Side-chain substitutions in a nanobody designed against Ehrlichia ribosome-binding factor A

The target is ribosome-binding factor A from Ehrlichia: MIYKSESFRNLKVASVLNRAISRVLMQDICLFNSHITISKVEVSSDIRDATVFVIISQECSDKEALIKELNDSSYFIRKAIFSYVDLRYIPRLYFKLDYCFDNLVRVNQILESK

The starting nanobody, numbered sequentially along its chain, is: QVQLQESGGGLVQAGDSLRLSCTTSGSISDFFAMGWFRQAPGEEREFGASIRSSGRTSYADSVKGRFTISRDNAKNTVYLQMNSLKAEDTAVYYCAANSKLPGPGPSYFDYWGQGTQVTVSS

Folding the sequences together gives this model.
């Protein structure tokens, strides 16, 4: 019971964070909204840290700079989601590029050429 | 209470430069973004420039290349360096700040200064 409850808690927190962070990033129509989609959120076992994996549009020429901007903004993103979630503690947010989607696009392009 | 105080306005000739300052009573690191808006007589308040906590800057097309926004976190101050001033730049300049990411509402900024007059004569 308790082990299932803790496992479901981490998954629930990840789902809640995904929705809240997506909503907050969508509000920044000049930068984050136009380029970023959250692919998944992984929450640490103690629910103190969360890794937010993002897909960045191919139109963005400097994906690393955008990841840096997200991480430099993480304190304010965390503050902004506070009003959208009912959590006693919101994990610290770390943003990383999700390379899996980019690899899939590259593989499809190779397969479709010749 | 968070207070924003502008300074550095005045009367100058076309082609001159001015530097506006905005000092906050709280820590500048508490704001996601700070910026400058301006309002000419009979006009709506318009965006001029902004700087994010990350240091990333944005400018309105009408001032891009002539105005530079910067900040000094130790002094809790944001600056607007205005070069090559034109008569069209005549306005009250307002400092503004936002402590959260922008919402979908009509304004990104929650806190406003009282404004400082800039007048550019030809």
């Amino acid at each position: 019971m308790i082990y299932k409850s803790e496992s479901f808690r981490n998954l629930k927190v990840a789902s809640v964070l995904n929705r809240a962070i997506s909503r907050v990033l969508m509000q920044d129509i000049c930068l984050f909204n136009s380029h970023i989609t959250i692919s998944k959120v992984e929450v640490s076992s103690d629910i103190r840290d969360a890794t937010v994996f993002v897909i960045i549009s191919q139109e963005c020429s400097d994906k690393e700079a955008l990841i840096k901007e997200l991480n430099d903004s993480s304190y304010f993103i965390r503050k902004a989601i506070f009003s959208y979630v009912d959590l006693r503690y919101i994990p610290r947010l770390y943003f990383k590029l999700d390379y899996c989607f980019d690899n899939l696009v590259r593989v499809n392009q190779i397969l479709e050429s010749k | 209470q968070v207070q924003l105080q502008e300074s550095g306005g005045g009367l100058v000739q076309a082609g001159d430069s001015l530097r506006l300052s905005c000092t906050t009573s709280g820590s500048i690191s508490d704001f996601f973004a700070m910026g400058w808006f301006r309002q000419a007589p009979g006009e709506e308040r318009e965006f001029g420039a902004s700087i994010r906590s990350s240091g990333r800057t944005s400018y309105a097309d009408s001032v891009k290349g002539r105005f530079t926004i910067s900040r000094d976190n130790a002094k809790n101050t944001v600056y607007l360096q205005m070069n090559s001033l034109k008569a069209e730049d005549t306005a009250v300049y307002y400092c503004a700040a936002n402590s959260k990411l922008p919402g979908p509402g009509p304004s990104y900024f929650d806190y406003w200064g009282q404004g400082t007059q800039v007048t550019v004569s030809s």

Nothing here is measured in a lab: all structures are computed, and each outcome is a prediction model's judgement of the interface.

Problem: With the starting nanobody as the template, what do F31Y in CDR1 and Y108W in CDR3 do?

Solution: The variant ranks worse. In the template, binder F31 only grazes target F76, and binder Y108 has no steady partner. Both substitutions enlarge an aromatic side chain, but the model cannot place the variant reliably, so the contacts do not explain the drop.

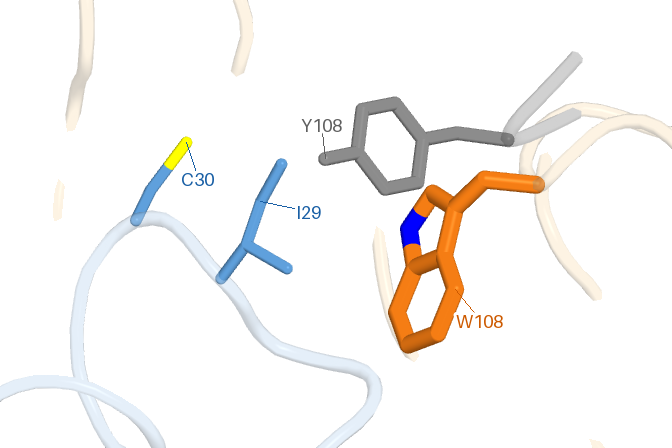
Y108W is overlaid on the template's pose near target I29 and C30, with the old side chain gray, the new one orange and target residues blue. Here and below, any dashes link polar atoms that lie close in one sampled model; the discussion ignores those that don't recur across predictions.

Problem: How does the template respond to F32W in CDR1 with S99V in CDR3?

Solution: It becomes less likely to bind, by the model. Binder F32 originally rests against target F76, while binder S99 skims target F76 and K79. The variant's pose is uncertain. Added bulk around target F76 may crowd the site, though neither substitution can be singled out.

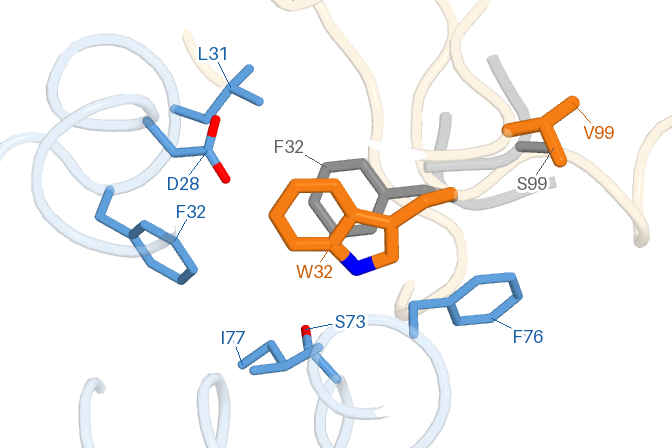
F32W and S99V are shown with target D28, L31, F32, S73, F76 and I77.

Problem: What happens with D30E in CDR1 and S54E in CDR2?

Solution: This pair ranks worse. Binder D30 has only marginal contact with target F76 and K79, whereas binder S54 hydrogen bonds to target E69. No dependable pose emerges for the variant, but a glutamate at 54 would plausibly be repelled by that acidic partner.

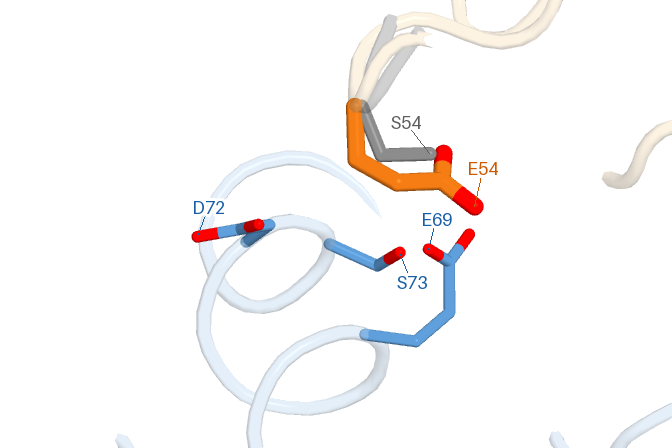
S54E is overlaid on the template's pose beside target E69, D72 and S73.

Problem: How does a variant with R56V in CDR2 and L101I in CDR3 compare?

Solution: The model places it below the template. Binder R56 lies against target L31 and E69, and binder L101 against target V24 and I77. The new contacts cannot be read with confidence. Valine gives up reach and positive charge beside an acid, and isoleucine reshapes a hydrophobic contact, so either could contribute.

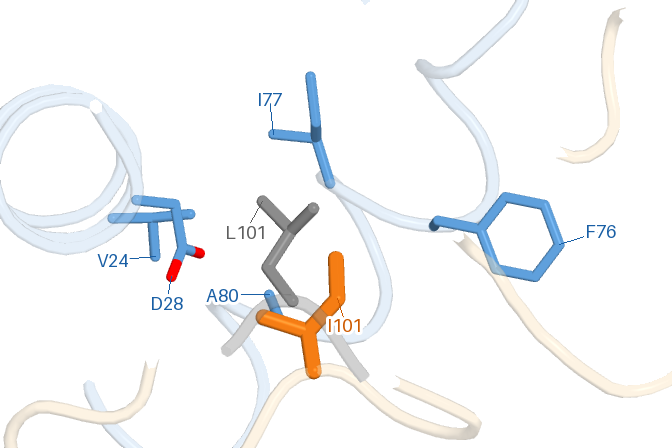
L101I is shown with target V24, D28, F76, I77 and A80.

Problem: What follows from the neighbouring CDR3 substitutions L101F and P102G?

Solution: The variant ranks far better and becomes the template. Where leucine meets target V24 and I77, binder F101 also reaches target L25, D28, L31 and F76, a largely hydrophobic patch. Binder residue 102 stays at the fringe, near target Q27.

Next to it, binder G103 gains backbone-to-backbone hydrogen bonds with target Q27 and I29. Binder R56 gains a salt bridge to target E69, while binder R52 and R56 leave target L31. The ring may fill the patch better, and trading rigid proline for glycine may let the loop align its backbone with the target's. This variant cannot separate those effects.

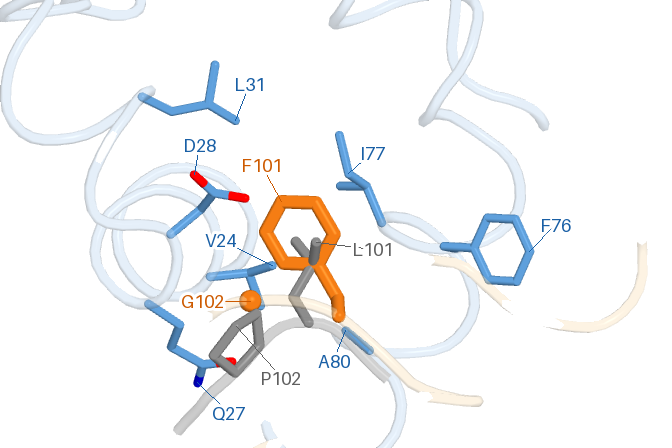
L101F and P102G are shown with target V24, Q27, D28, L31, F76, I77 and A80.

Problem: On the template carrying F101 and G102, what do G102R and G103T do?

Solution: Predicted binding becomes less likely. Binder R102, like glycine, only brushes target Q27 and D28. Binder T103 keeps the backbone pairing with target Q27, hydrogen bonds to target D28 and the Q27 and I29 backbones, and touches target C30.

However, the backbone-to-backbone bond with target I29 goes, along with binder R56's salt bridge to target E69 and a hydrogen bond from binder Y108 to the target Q27 backbone. The new polar contacts apparently do not repay the disturbance.

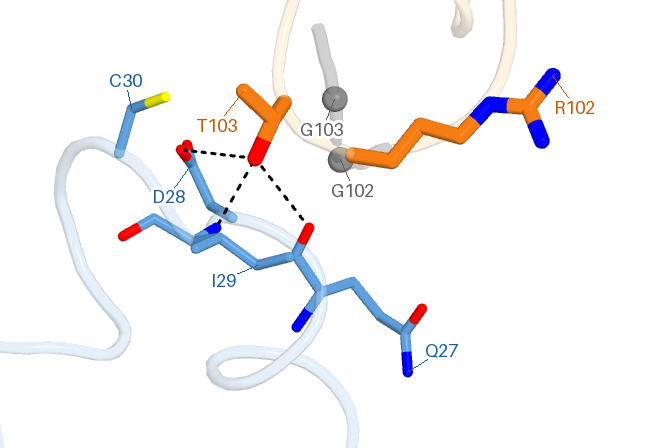
G102R and G103T are shown with target Q27, D28, I29 and C30.

Problem: What is the effect of F32N together with R52Y in CDR2?

Solution: The ranking is far worse. In the template, binder F32 leans on target F76, and binder R52 forms salt bridges with target D28 and E69. The model finds no convincing placement for the variant. Asparagine lacks the ring and tyrosine lacks the charge, so either loss may be responsible.

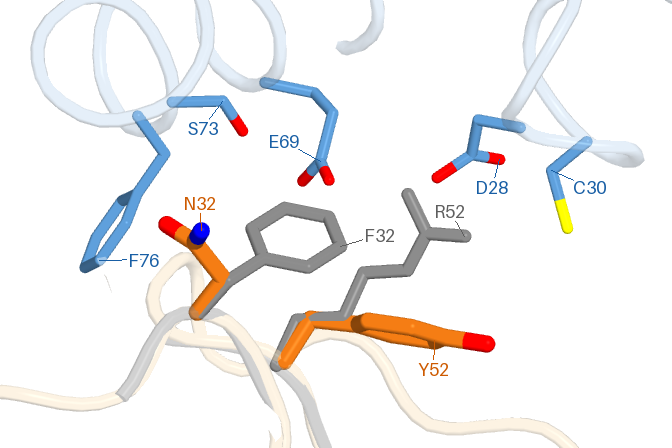
R52Y and F32N are overlaid on the template's pose with target D28, C30, E69, S73 and F76.

Problem: How does F101I fare on its own?

Solution: It ranks about the same, and the template keeps F101. Isoleucine holds on to target V24, F76 and I77 but not L25, D28 or L31. The bonds from binder G103 to target I29 and binder Y108 to target Q27 also disappear.

Covering the hydrophobic centre of the patch seems sufficient, even without a ring. This hints that P102G matters in the earlier gain, and R56V in the loss seen with L101I, although that pair sits on a different template.

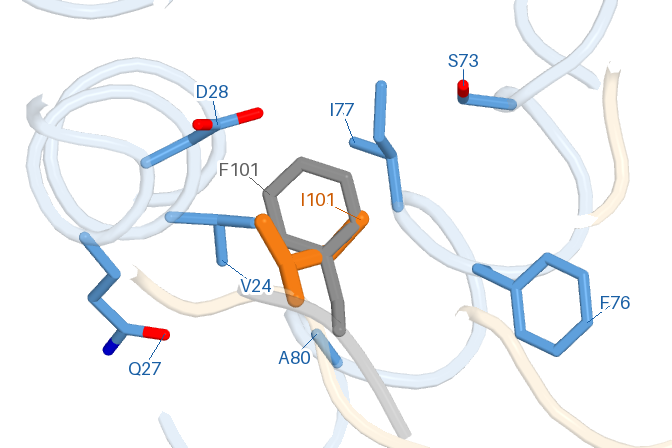
F101I is shown with target V24, Q27, D28, S73, F76, I77 and A80.

Problem: Where does a variant with F32S and G102N rank?

Solution: It falls far below the template. Binder F32 ordinarily contacts target F76, and binder G102 sits lightly by target Q27 and D28. The variant's pose is too uncertain to interpret. Serine removes most of the nonpolar surface at 32, and asparagine may restrict the loop at 102.

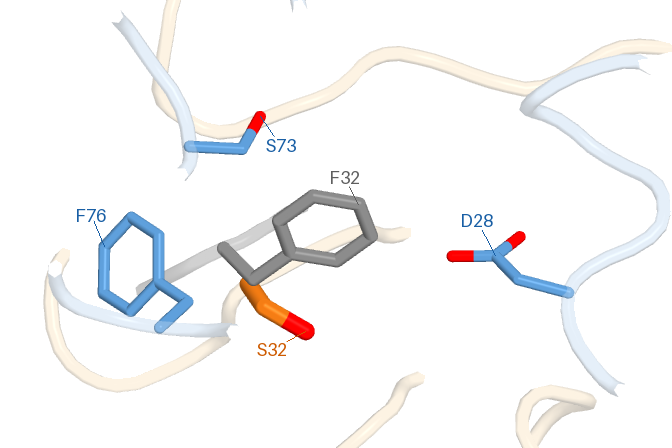
F32S is shown with target D28, S73 and F76.

Problem: What does P104W in CDR3 change?

Solution: By the model, the variant is less likely to bind. Tryptophan lies against target I29 just as proline does, finding no further partner, and binder Y108 loses its hydrogen bond to the target Q27 backbone. Proline may help hold the loop in a shape that supports this bond.

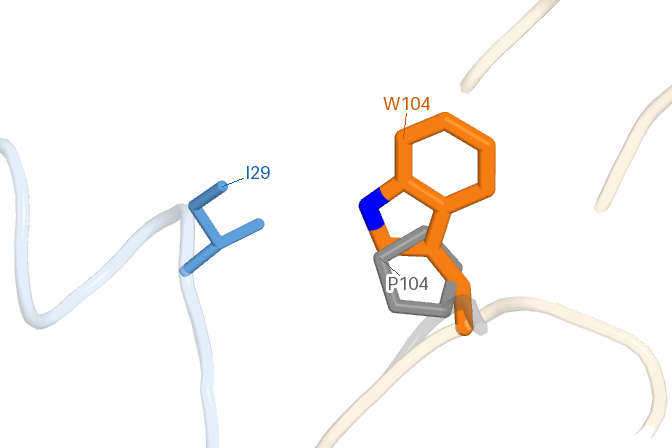
P104W is shown beside target I29.

Problem: What happens when G102S is the only substitution?

Solution: The variant ranks worse. Serine, like glycine, hardly touches the target, but binder G103 loses its backbone bonds to target Q27 and I29, and binder F101 trades target L31 for target F32. Glycine can adopt backbone angles that other residues disfavor, so its value here probably lies in positioning its neighbours.

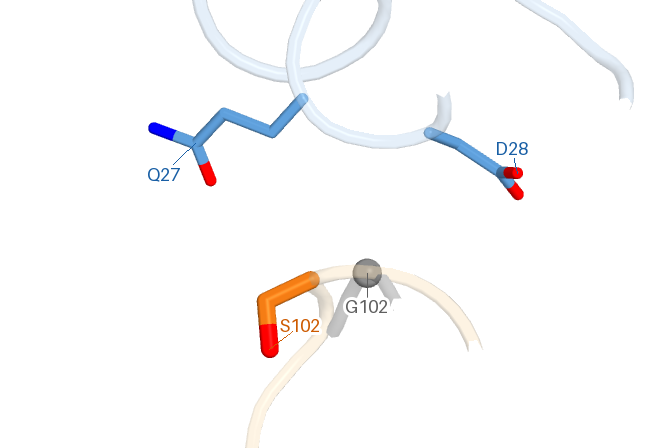
G102S is shown with target Q27 and D28.

Problem: What comes of reversing a CDR1 charge with D30R?

Solution: The ranking is essentially unchanged, and the template keeps D30. Either side chain only grazes target F76, and no other contact shifts. This binder position appears too peripheral for its charge to matter much.

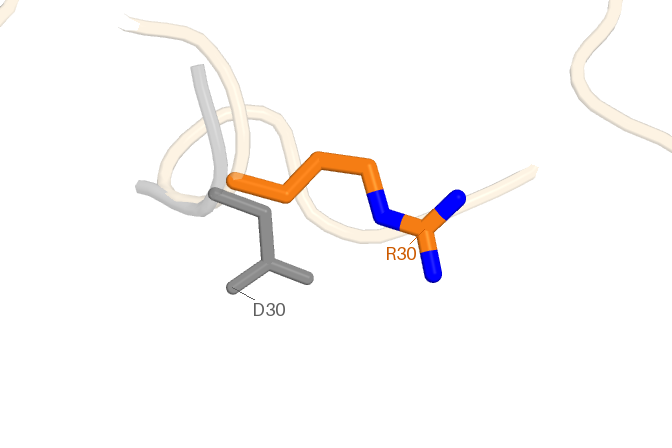
D30R is shown with no target residue near enough to draw.

Problem: How does the template respond to F101A with G102R?

Solution: Binding is predicted to be far less likely, and the variant has no trustworthy pose. Alanine's methyl group is probably too small to cover target V24, F76 and I77 as phenylalanine and isoleucine do. The glycine beside target Q27 and D28 is also gone, so the loss cannot be assigned to alanine alone.

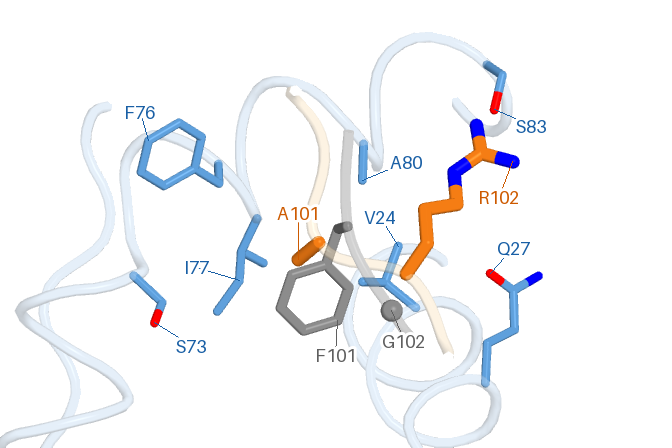
F101A and G102R are shown with target V24, Q27, S73, F76, I77, A80 and S83.

Problem: What is the effect of S58Y in CDR2?

Solution: This variant ranks better and becomes the template. Serine scarcely reaches target C30, whereas tyrosine settles against it. Elsewhere, binder R52 loses its salt bridge to target E69, binder R56 picks up target L31, and binder F101 trades target L31 for target F32. A broad ring against the fairly nonpolar cysteine seems to outweigh the lost charge pair.

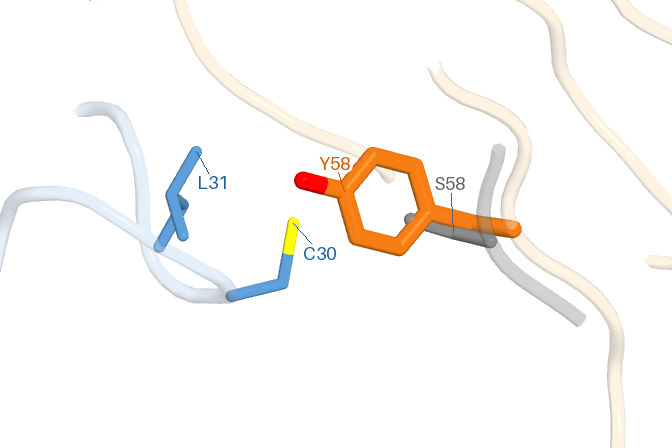
S58Y is shown with target C30 and L31.

Problem: With Y58 in place, what do S53V and S54G do?

Solution: The model rates the variant more likely to bind, and both substitutions join the template. Binder V53 keeps serine's contact with target F76 but offers a more hydrophobic surface. Binder G54 gives up serine's hydrogen bond to target E69 and its packing against target D72, and only skims target K68 and D72.

Target E69 now takes a hydrogen bond from binder Y58 and a salt bridge from binder R52, while binder F32 reaches target S73. The loop may sit more snugly, though neither substitution is tested alone.

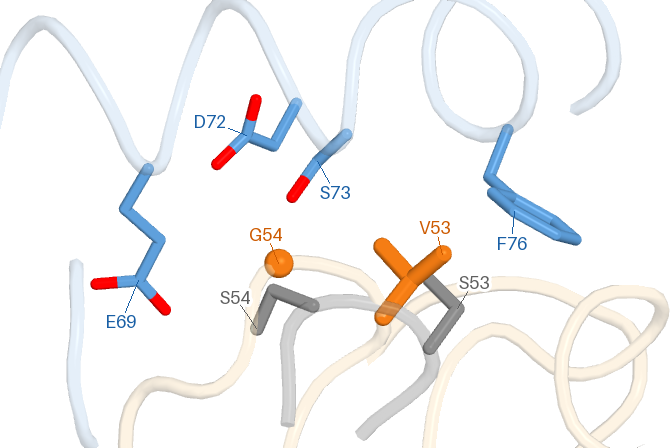
S53V and S54G are shown with target E69, D72, S73 and F76.

Problem: How does F32Y combined with Y58S compare?

Solution: It ranks worse than the template. Binder Y32 keeps the contacts with target S73 and F76 and adds a hydrogen bond to target D28. Binder S58, however, loses tyrosine's packing against target C30 and E69 and its hydrogen bond to E69. Since S58Y helps on its own, its reversal is the likelier cause.

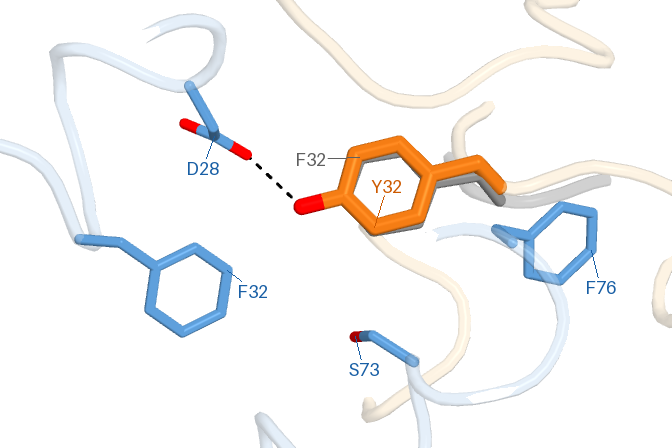
Binder F32Y is shown with target D28, F32, S73 and F76.

Problem: What does G54H do to the template?

Solution: The result is a far worse ranking. Histidine presses against target D72, which glycine only brushes. Meanwhile binder F32 loses target S73, binder Y58 its packing against target E69, and binder F101 target F76. With losses across all three CDRs, the bulky side chain appears to wedge the surfaces apart.

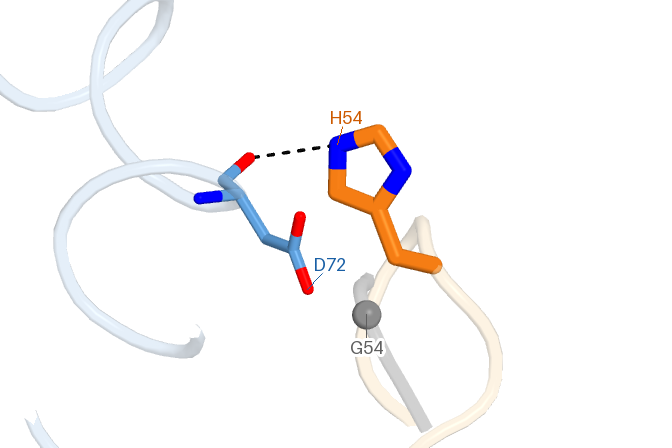
G54H is shown beside target D72.

Problem: What follows from S99V with G102Y?

Solution: This variant is far less likely to bind, by the model. Binder V99 remains marginal at target F76 and K79, and binder Y102 hardly reaches target Q27. Binder G103 loses its backbone bond to target Q27, and binder F32 and Y58 lose their packing against target S73 and E69, respectively. The backbone loss echoes G102S, although S99V may contribute.

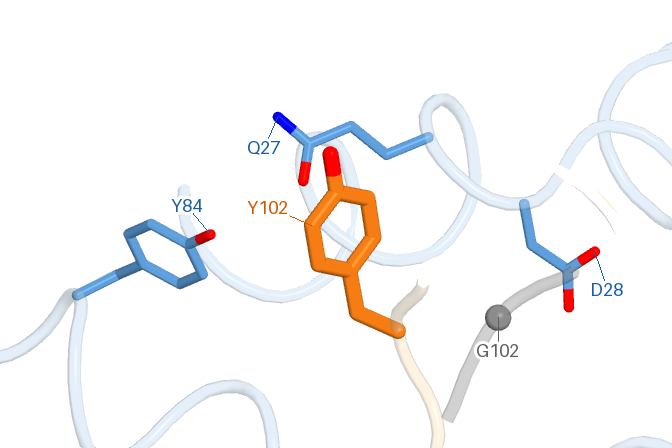
G102Y is shown with target Q27, D28 and Y84.

The best design overall carries S53V, S54G, S58Y, L101F and P102G. It ranks far better than the start and has a confidently predicted interface.

Its sequence is: QVQLQESGGGLVQAGDSLRLSCTTSGSISDFFAMGWFRQAPGEEREFGASIRVGGRTYYADSVKGRFTISRDNAKNTVYLQMNSLKAEDTAVYYCAANSKFGGPGPSYFDYWGQGTQVTVSS

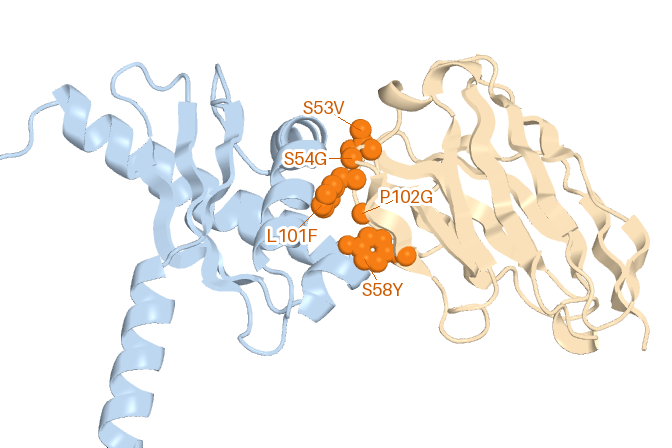
The whole final complex shows the target in pale blue, the binder in pale orange and the side chains that differ from the start as orange spheres.

Against this target, the predictions favor a sizeable hydrophobic side chain at binder position 101, either phenylalanine or isoleucine, covering target V24, F76 and I77. Binder F32 and V53 add nonpolar contact around target F76. In CDR3, they favor glycines at 102 and 103 followed by proline at 104, an arrangement that pairs the binder's backbone with target Q27 and I29 while binder Y108 hydrogen bonds to the target Q27 backbone.

In CDR2, the favored design sets arginine at 52 against target D28 and E69, arginine at 56 against target E69, and tyrosine at 58 against target C30 and E69, with a very small residue at 54. The predictions argue most directly against bulk at binder 54, tryptophan at 104 and even a small side chain at 102. On the weaker evidence of paired substitutions, they also discourage small polar residues at 32, an acid at 54, alanine at 101 and the removal of either arginine.